Substitutions in a minibinder against 6-phosphogluconolactonase

The target is 6-phosphogluconolactonase from Acidimicrobiia.

Target sequence: MDVRIAESAEEAAGFAGAWLADRLREAIALRGEVSLAVSGGSTAPGLFAALAGEPDVAWPAVSLWQVDERVAPDGDPDRNAGQLDALPSAATVHLMPVTAPDLSIACDEYASTLPEQFDVVHLGVGPDGHTASWPPGDPVAYDSHPVAMSAEYQGRRRMTLTPGVVNAATWRLVYVLGASKSDVVASWLRGDDSLPIGLVEERSTVVVLDPGASSGLPQ

Starting binder sequence: MEYILFAIHFRINGRDIRIEIRRRREDLSPSRIREIAERIKESLKSFGAKDVEIESIEVLEIEEISR

This is the structural model for those sequences.
């Protein structure tokens, strides 16, 4: 697992955006198309702006999925879907159907749209060690279905890709900013196996940290 | 404004973890890079890592960057 400690949040966004763009260009050059799954959250807009600013990405060849989504009405500020507007509209977008009347059926329908293997998956990490929508102790992290529902977490049920899908991807980016993440990052790197982020495959995984998120690794 | 990109290759409880760090050249020396690696190792041990080894330290590139 490769960990890049950036010197600022801006450098972290620039490095991660360039790294994602390189993975997109590489897959498009090889197969004429690329599949990317992205997470939402407070760090997502800066990353997506950096990625969108990269030259020579054939966005019509890019298909986008969500790693997770909150069950909330369309347009609700809690939805991850609204953050995808930072990415070029030429991409094909597969939104999680979290407003559907039967979420079990909605999970199966979304699962039927997935590529056999994602080229790239983008993840964040919460202060409690959650990634995607795998809360600590939630059985969703052990669900063998490609797409599943978590229990209520921070006031909302969530639809999520499960570890099997994430770990089958060719590449993973874990993008973590801010001092509030300092302890969880250090705990993850020391090998705390209670953290949901510990379920993520480490081979072909790049971690990008800013100074705040890396402050538990004194330099 | 010259920067050094270096990597520290750790083995942590049998896991291979490579940490890449970029610093201004004026803030570094070979002994300072080693000190950084040892401080990270000590911090991981204090968080409860049982087996932390520094396998190697590598200078990857020297770059000039506008600020």
């Amino acid at each position: 697992m490769d960990v890049r400690i950036a010197e600022s949040a801006e450098e972290a966004a620039g490095f991660a955006g360039a790294w994602l763009a390189d993975r997109l260009r590489e897959a498009i050059a090889l197969r004429g198309e690329v599949s990317l799954a992205v997470s939402g959250g407070s760090t997502a807009p800066g990353l997506f702006a950096a990625l969108a600013g990269e030259p020579d990405v054939a966005w019509p060849a890019v298909s986008l999925w969500q790693v997770d989504e909150r069950v909330a009405p369309d347009g609700d500020p809690d939805r991850n879907a609204g953050q995808l507007d930072a990415l070029p509209s030429a991409a094909t977008v597969h939104l999680m159907p979290v407003t559907a009347p039967d979420l079990s059926i909605a999970c199966d329908e979304y699962a039927s749209t997935l590529p056999e293997q994602f080229d790239v998956v983008h993840l964040g990490v919460g202060p409690d060690g959650h990634t995607a929508s795998w809360p600590p102790g939630d059985p969703v992290a052990y669900d063998s279905h490609p797409v599943a529902m978590s229990a209520e977490y921070q006031g909302r049920r969530r639809m999520t890709l499960t570890p099997g899908v994430v770990n089958a991807a060719t590449w993973r980016l874990v993008y973590v900013l801010g001092a509030s993440k300092s302890d969880v990052v250090a705990s993850w790197l020391r090998g705390d196996d209670s953290l949901p982020i510990g379920l993520v495959e480490e081979r072909s995984t790049v971690v990008v940290l800013d100074p705040g998120a890396s402050s538990g690794l004194p330099q | 404004m010259e920067y050094i990109l270096f990597a520290i290759h750790f083995r942590i409880n049998g896991r291979d973890i490579r940490i890449e760090i970029r610093r201004r050249r004026e803030d570094l020396s070979p002994s300072r890079i080693r000190e950084i690696a040892e401080r990270i190792k000590e911090s991981l041990k204090s968080f409860g890592a049982k087996d932390v080894e520094i396998e190697s330290i590598e200078v990857l590139e020297i770059e000039e960057i506008s600020r």

None of these binders has been made or assayed, and all structures and binding effects are computed predictions.

(1) The first mutant carries I19G and F47D. Binder I19, in strand 2, rests against target I5, while binder F47, in helix 1, lies against target A186 and R190. Against the starting design, the mutant loses heavily on predicted affinity. It has no reliable bound model. Both substitutions remove nonpolar surface, and glycine may also loosen the strand, but their effects cannot be separated.

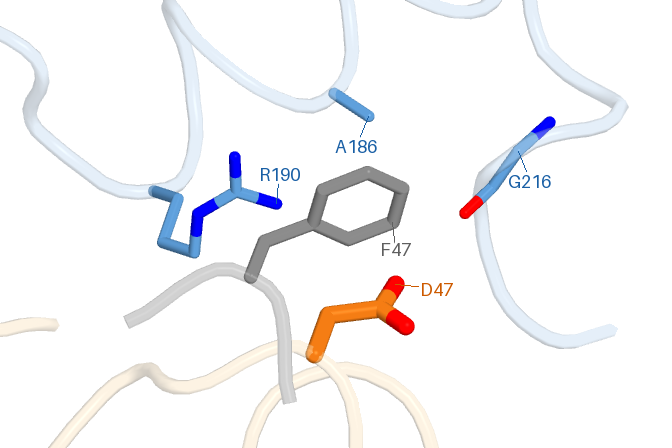
Binder F47D near target A186, R190 and G216, with the old side chain gray, the new one orange and target residues blue. In every panel, a dashed line is a polar contact in that particular model; the text follows the consensus of the predictions, so the two can differ.

(2) I17Q, R18P and F47Y are made together. In binder strand 2, I17 touches target M1 and L189, and R18 forms backbone hydrogen bonds with target M1 and V3; binder F47 meets target A186 and R190. So edited, the binder is predicted to bind much less strongly. Its placement is uncertain. Proline lacks the amide hydrogen used in strand pairing, making R18P a plausible cause, although it is not isolated.

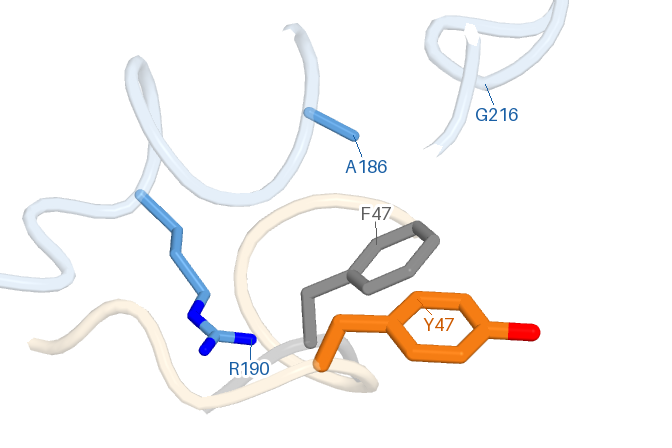
Binder F47Y, overlaid on the earlier design's pose, with target A186, R190 and G216.

(3) This mutant combines R23Q and I40V. Binder R23, in strand 2, hydrogen-bonds to the target's terminal Q219, and binder I40, in helix 1, contacts target L217. The mutant should bind far less avidly than the working design, still the starting sequence. No dependable complex emerges. Losing a positive charge near the target's chain end, shortening a hydrophobic side chain, or both could be responsible.

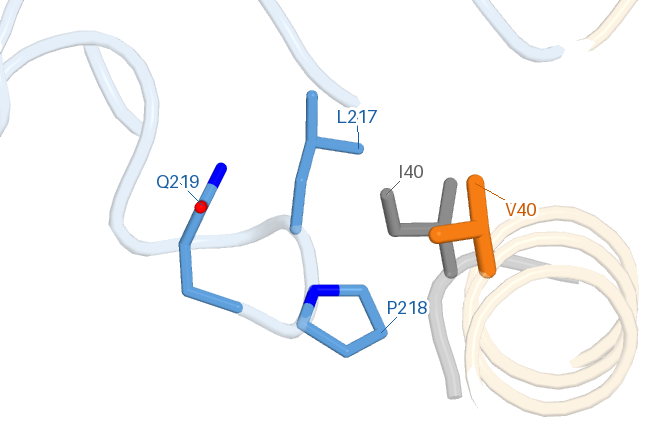
Binder I40V with target L217, P218 and Q219.

(4) I12L and L44V alter two aliphatic residues. Binder I12, in strand 1, touches target R190, and binder L44, in helix 1, sits against target L189, R190 and L217. Once both are in the sequence, expected affinity is much lower. The new contacts cannot be assigned. Since both substitutions preserve hydrophobicity, side-chain shape or reach probably matters at one or both sites.

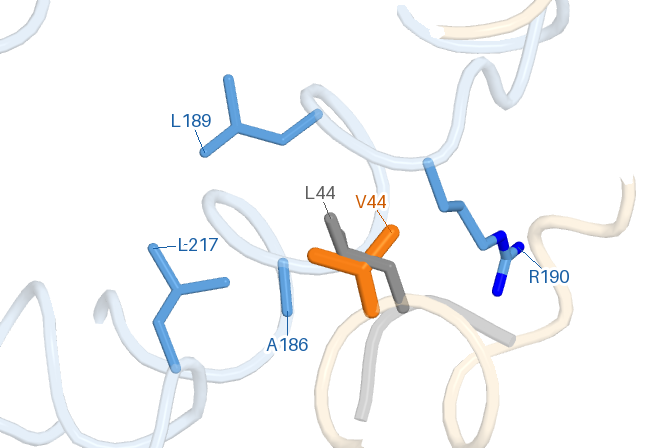
Binder L44V, overlaid on the earlier design's pose, with target A186, L189, R190 and L217.

(5) L44Y alone replaces the binder leucine that lies among target L189, R190 and L217. Against the working design, the mutant loses by a wide margin on computed affinity. It settles into no credible binding arrangement. The large ring and polar hydroxyl probably fit poorly in a space that accommodates leucine, consistent with the shape requirement suggested by mutant 4.

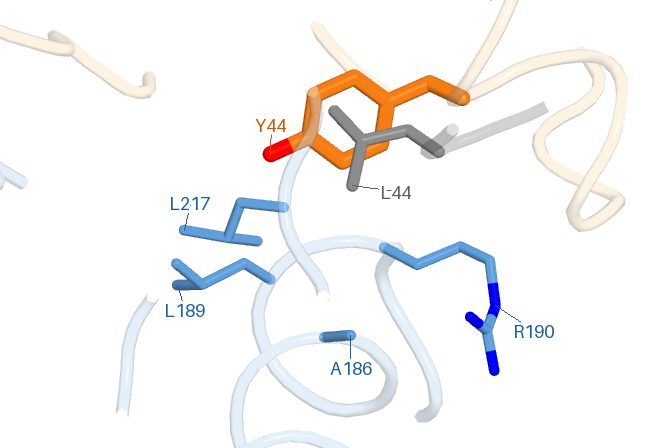
Binder L44Y with target A186, L189, R190 and L217.

(6) A49L is paired with I54N. Binder A49, in a loop, touches target R190, whereas binder I54, in strand 3, has no persistent target contact. With these substitutions, the binder is predicted to bind less strongly. The bound geometry is unresolved, so contacts offer no explanation. Leucine might crowd the loop against the target, or asparagine might weaken the binder's own fold.

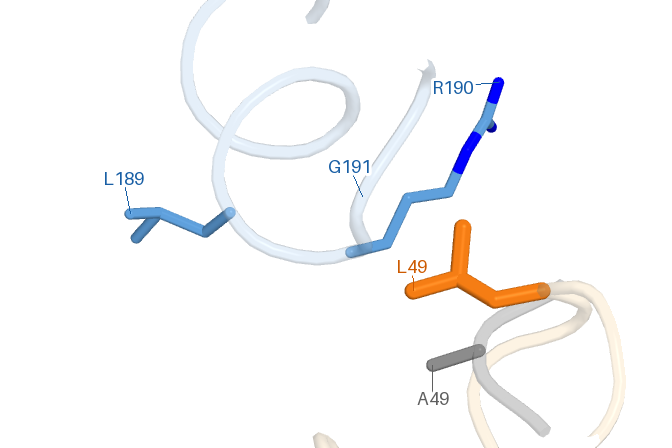
Binder A49L, overlaid on the earlier design's pose, with target L189, R190 and G191.

(7) This mutant carries R15S and I36E. Binder R15, in strand 2, hydrogen-bonds to the backbone of target W188 and L189 and forms a salt bridge with target E202; binder I36, in helix 1, contacts target Q219. The mutant is expected to bind less avidly than the working design. Its position on the target is unclear. Serine lacks the reach and charge for arginine's interactions, a likely cost, though placing a charge at binder position 36 may also contribute.

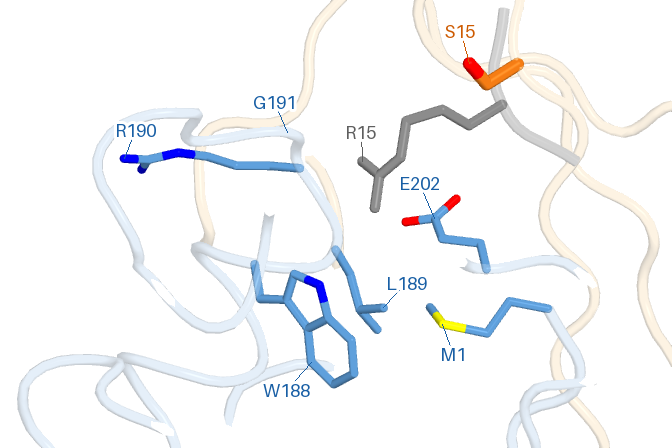
Binder R15S, overlaid on the earlier design's pose, with target W188, L189 and E202.

(8) R23L and F47D change the binder arginine that hydrogen-bonds to target Q219 and the binder ring that covers target A186 and R190. With both in place, predicted affinity is far lower. No trustworthy interface is obtained. A leucine side chain cannot hydrogen-bond, and aspartate offers little packing surface. F47D is shared with mutant 1, which casts suspicion on it without establishing its individual effect.

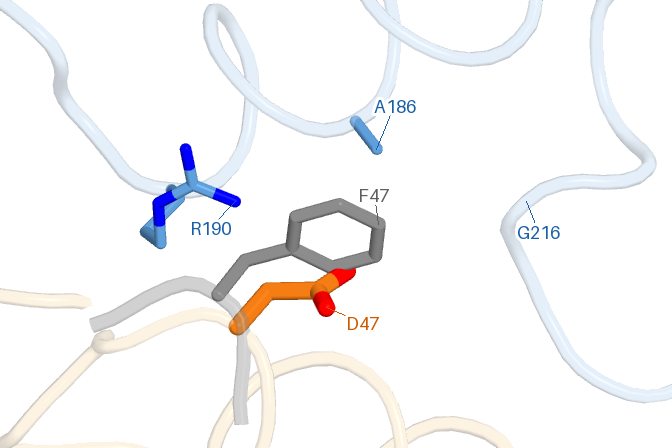
Binder F47D with target A186, R190 and G216.

(9) F47Y is now made alone. Binder F47 lies against target A186 and R190, with a backbone hydrogen bond to the latter. Against the working design, the mutant wins by a wide margin on predicted affinity. Tyrosine retains those contacts and also touches and hydrogen-bonds to target D183. The likely advantage is a hydroxyl that reaches a polar partner while the ring stays in place. The loss in mutant 2 therefore probably arises from its other substitutions. F47Y is carried forward.

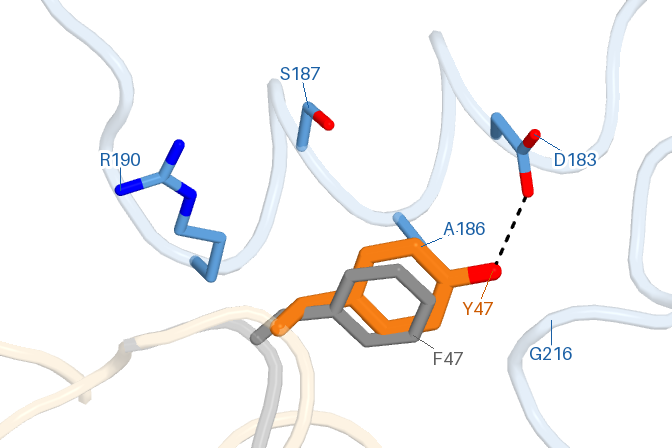
Binder F47Y with target D183, A186, S187 and R190.

(10) I12F is introduced into binder strand 1, where I12 now contacts both L189 and R190 of the target. Edited this way, the binder is expected to bind much less strongly than the working design. The complex cannot be modelled with confidence. A rigid aromatic ring is probably too bulky for this site at the end of the target helix.

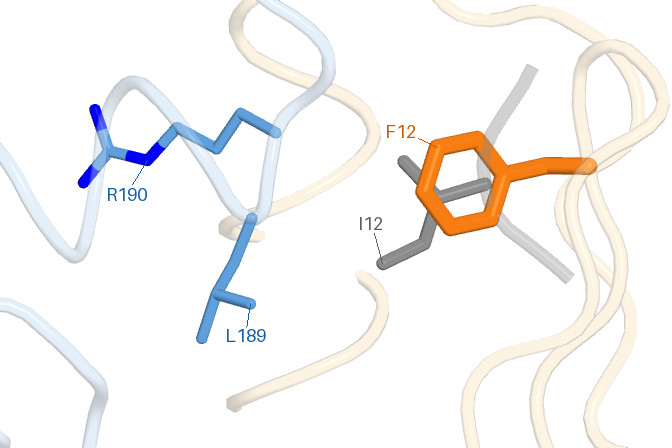
Binder I12F with target L189 and R190.

(11) D16F, I19R and R23H all fall in binder strand 2. D16 pairs through its backbone with target M1, I19 touches target I5, and R23 hydrogen-bonds to target Q219. The mutant should bind far less avidly than the working design, by prediction. No clear binding mode is found. Arginine at position 19 would put a charge against a nonpolar surface, a reasonable suspect among three unseparated changes.

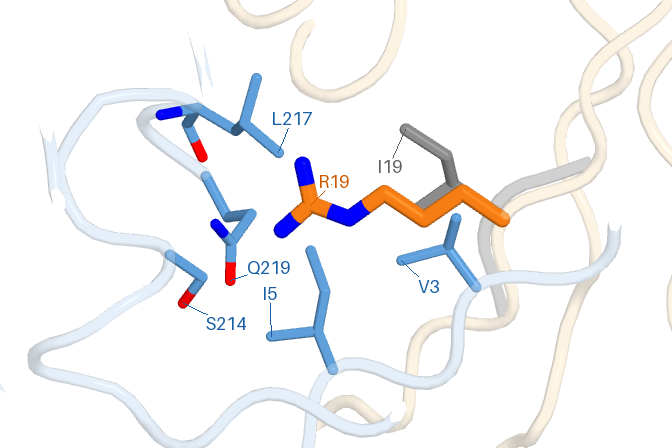
Binder I19R, overlaid on the earlier design's pose, with target V3, I5 and L217.

(12) This mutant combines I17K and I40M. In the working design, binder I17 contacts target M1 and binder I40 contacts target L217. Once the pair is introduced, computed affinity is much lower. The resulting contacts are undetermined. Lysine may be poorly tolerated in hydrophobic surroundings, and flexible methionine may not reproduce the fit of isoleucine.

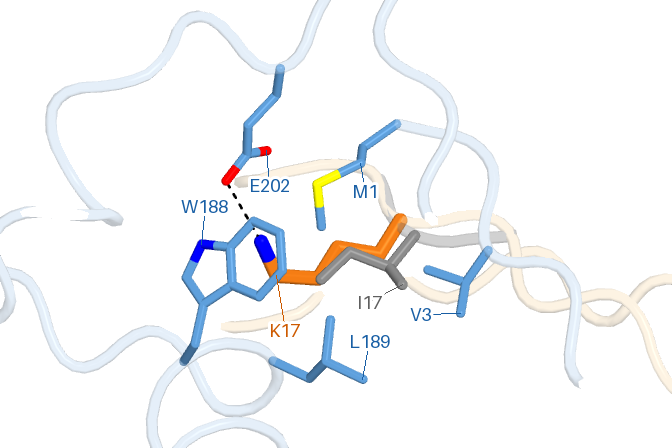
Binder I17K with target M1, V3, W188 and L189.

(13) L5A, D16L and I19F are made together. Binder L5, in strand 1, touches target R4; binder D16 shares a backbone hydrogen bond with target M1; and binder I19 meets target I5. Against the working design, the mutant loses heavily on modelled affinity. It cannot be reliably positioned. Phenylalanine may overfill the space beside the paired strands, although trimming binder L5 or removing the charge of binder D16 could also matter.

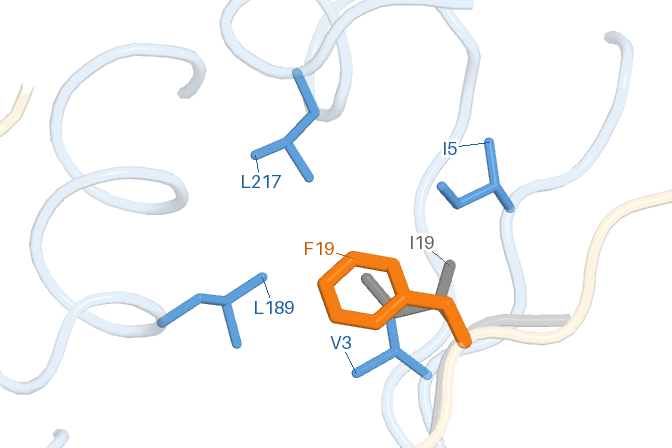
Binder I19F with target V3, I5, L189 and L217.

(14) Y3K accompanies E20S. Binder Y3, in strand 1, only grazes target E7. Binder E20, in strand 2, pairs with the backbone of target V3 and I5, touches target R4 and lies near the like charge of target D2. So edited, the binder is predicted to bind more strongly. Binder K3 forms a salt bridge with target E7, while binder S20 keeps the strand pairing and adds a hydrogen bond to the backbone of target V3. Elsewhere, binder I21 gains contact with target Q219, and binder I17 and R18 lose packing against target M1 and D2, respectively. Better charge matching may explain the gain, though neither substitution is isolated. Both enter the working design.

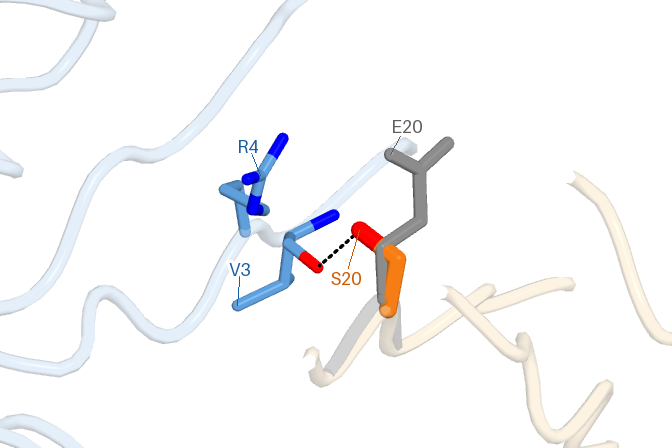
Binder E20S with target V3 and R4.

(15) This mutant carries I21S and R39E. Binder I21, in strand 2, contacts target I5 and Q219; binder R39, in helix 1, rests on target P218 and hydrogen-bonds to the backbone of target Q219. The mutant is expected to bind less avidly than the working design. Serine only brushes target I5, and glutamate keeps the proline contact without the hydrogen bond. Binder R32 and I36 also release target Q219, although binder I17 and I40 gain contacts with target M1 and P218, respectively. A looser hold on the target's C-terminus is the likely cause.

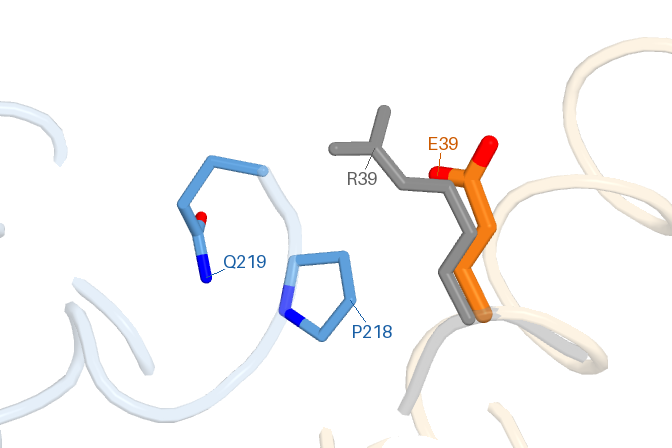
Binder R39E with target P218 and Q219.

(16) R23K is paired with E61K. Binder R23 hydrogen-bonds to target Q219, while binder E61, in strand 3, makes no lasting target contact. With both in the sequence, predicted affinity is higher. Binder K23 preserves the hydrogen bond and K61 stays out of the interface; binder K3 and I17 gain packing against target E7 and M1, respectively. These small differences do not clearly explain the result, though a more positive binder may suit the target's acidic N-terminal region. Both substitutions are retained.

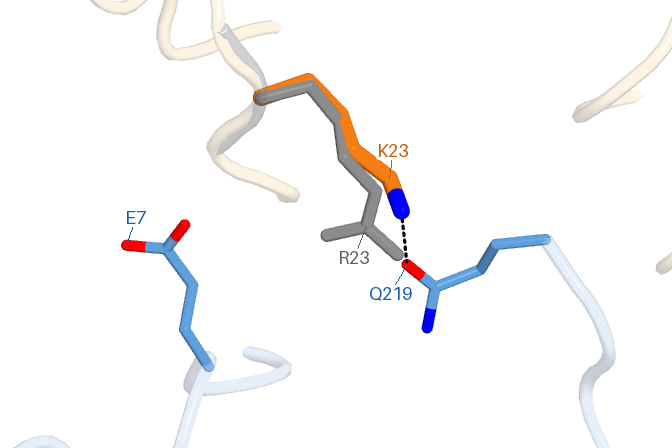
Binder R23K with target E7 and Q219.

(17) I21M, R24P and S31E are introduced together. Binder I21 touches target I5 and Q219, whereas binder R24, in strand 2, and S31, in helix 1, have no consistent target partners. Against the working design, the mutant wins on predicted affinity. Methionine meets the same two target residues, and neither other position gains a contact, so the reason is not evident. Methionine might fit more closely, or the other substitutions might act through the binder's conformation. All three are carried forward.

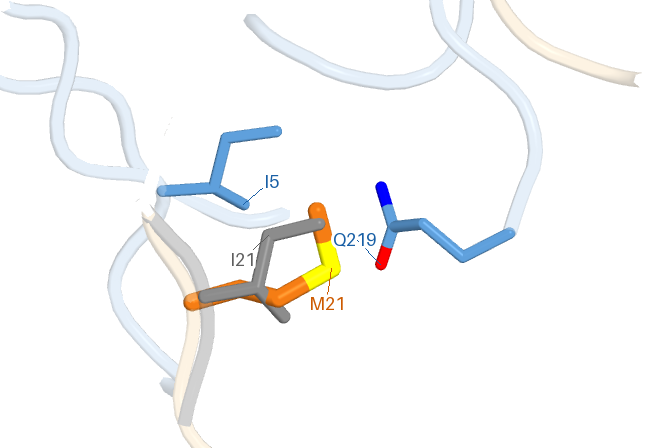
Binder I21M with target I5 and Q219.

(18) S20E, M21I and Y47F restore three starting residues. Binder S20 hydrogen-bonds to the target's first strand, binder M21 contacts target I5 and Q219, and binder Y47 engages target D183, A186 and R190. With these reversions, the binder is predicted to bind much less strongly. Glutamate keeps the strand pairing but trades serine's extra hydrogen bond for a salt bridge with target R4. Isoleucine scarcely reaches its partners, and phenylalanine retains only target R190. Binder I12, I19 and R32 lose contacts with target L189, V3 and Q219, respectively, while binder R22 gains packing against target E7. Given mutant 9, the missing tyrosine hydroxyl probably accounts for part of the loss.

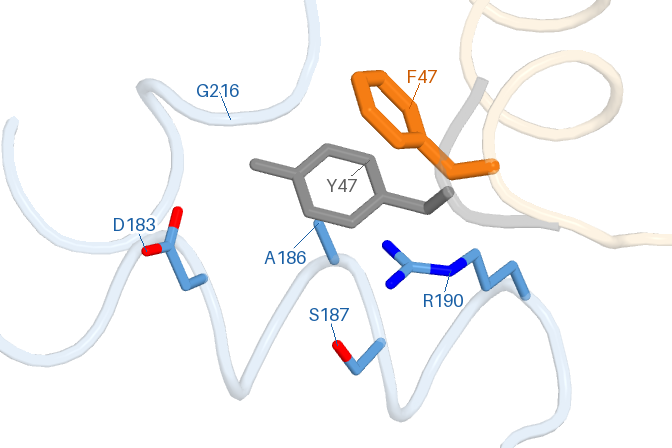
Binder Y47F with target D183, A186, S187 and R190.

The best design overall is mutant 17, which carries Y3K, E20S, I21M, R23K, R24P, S31E, F47Y and E61K. It is predicted to bind far better than the starting design, and its interface is modelled with confidence.

Final binder sequence: MEKILFAIHFRINGRDIRISMRKPREDLSPERIREIAERIKESLKSYGAKDVEIESIEVLKIEEISR

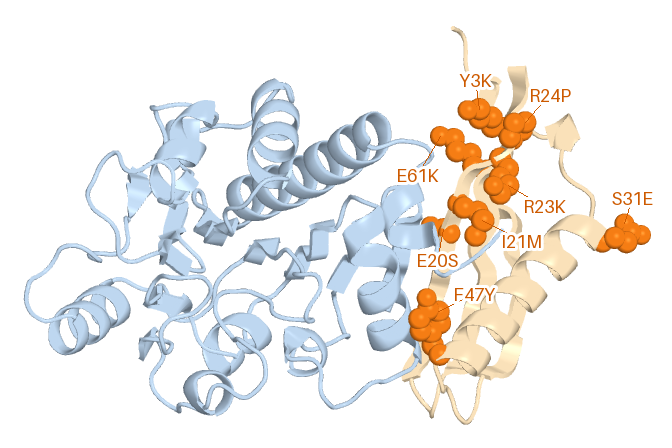
The final complex, with the target pale blue, the binder pale orange and side chains that differ from the start shown as orange spheres.

The predictions favor a binder whose strand 2 pairs, through the backbone at positions 16, 18 and 20, with target M1, V3 and I5. Nonpolar binder residues I17, I19 and M21 flank these bonds, and serine suits position 20. Basic binder residues K3, R18 and R22 complement the acidic D2, E7 and E11 of the target.

At the target helix spanning D183 to R190, the clearest preference is for tyrosine at binder position 47, the only gain shown by a lone substitution. Binder I12 and L44 supply aliphatic packing there, and binder R15 links the helix end to target E202. The target's tail, G216 to Q219, is held by nonpolar binder residues I36 and I40 and by hydrogen bonds from binder K23, R32, R39 and S43.

The predictions disfavor phenylalanine at binder position 12 and tyrosine at 44. On the weaker evidence of combined substitutions, they also argue against proline at 18, polar residues at 17, replacing isoleucine at 19 or 40, serine at 21, aspartate at 47, and losing the positive charge at 15, 23 or 39.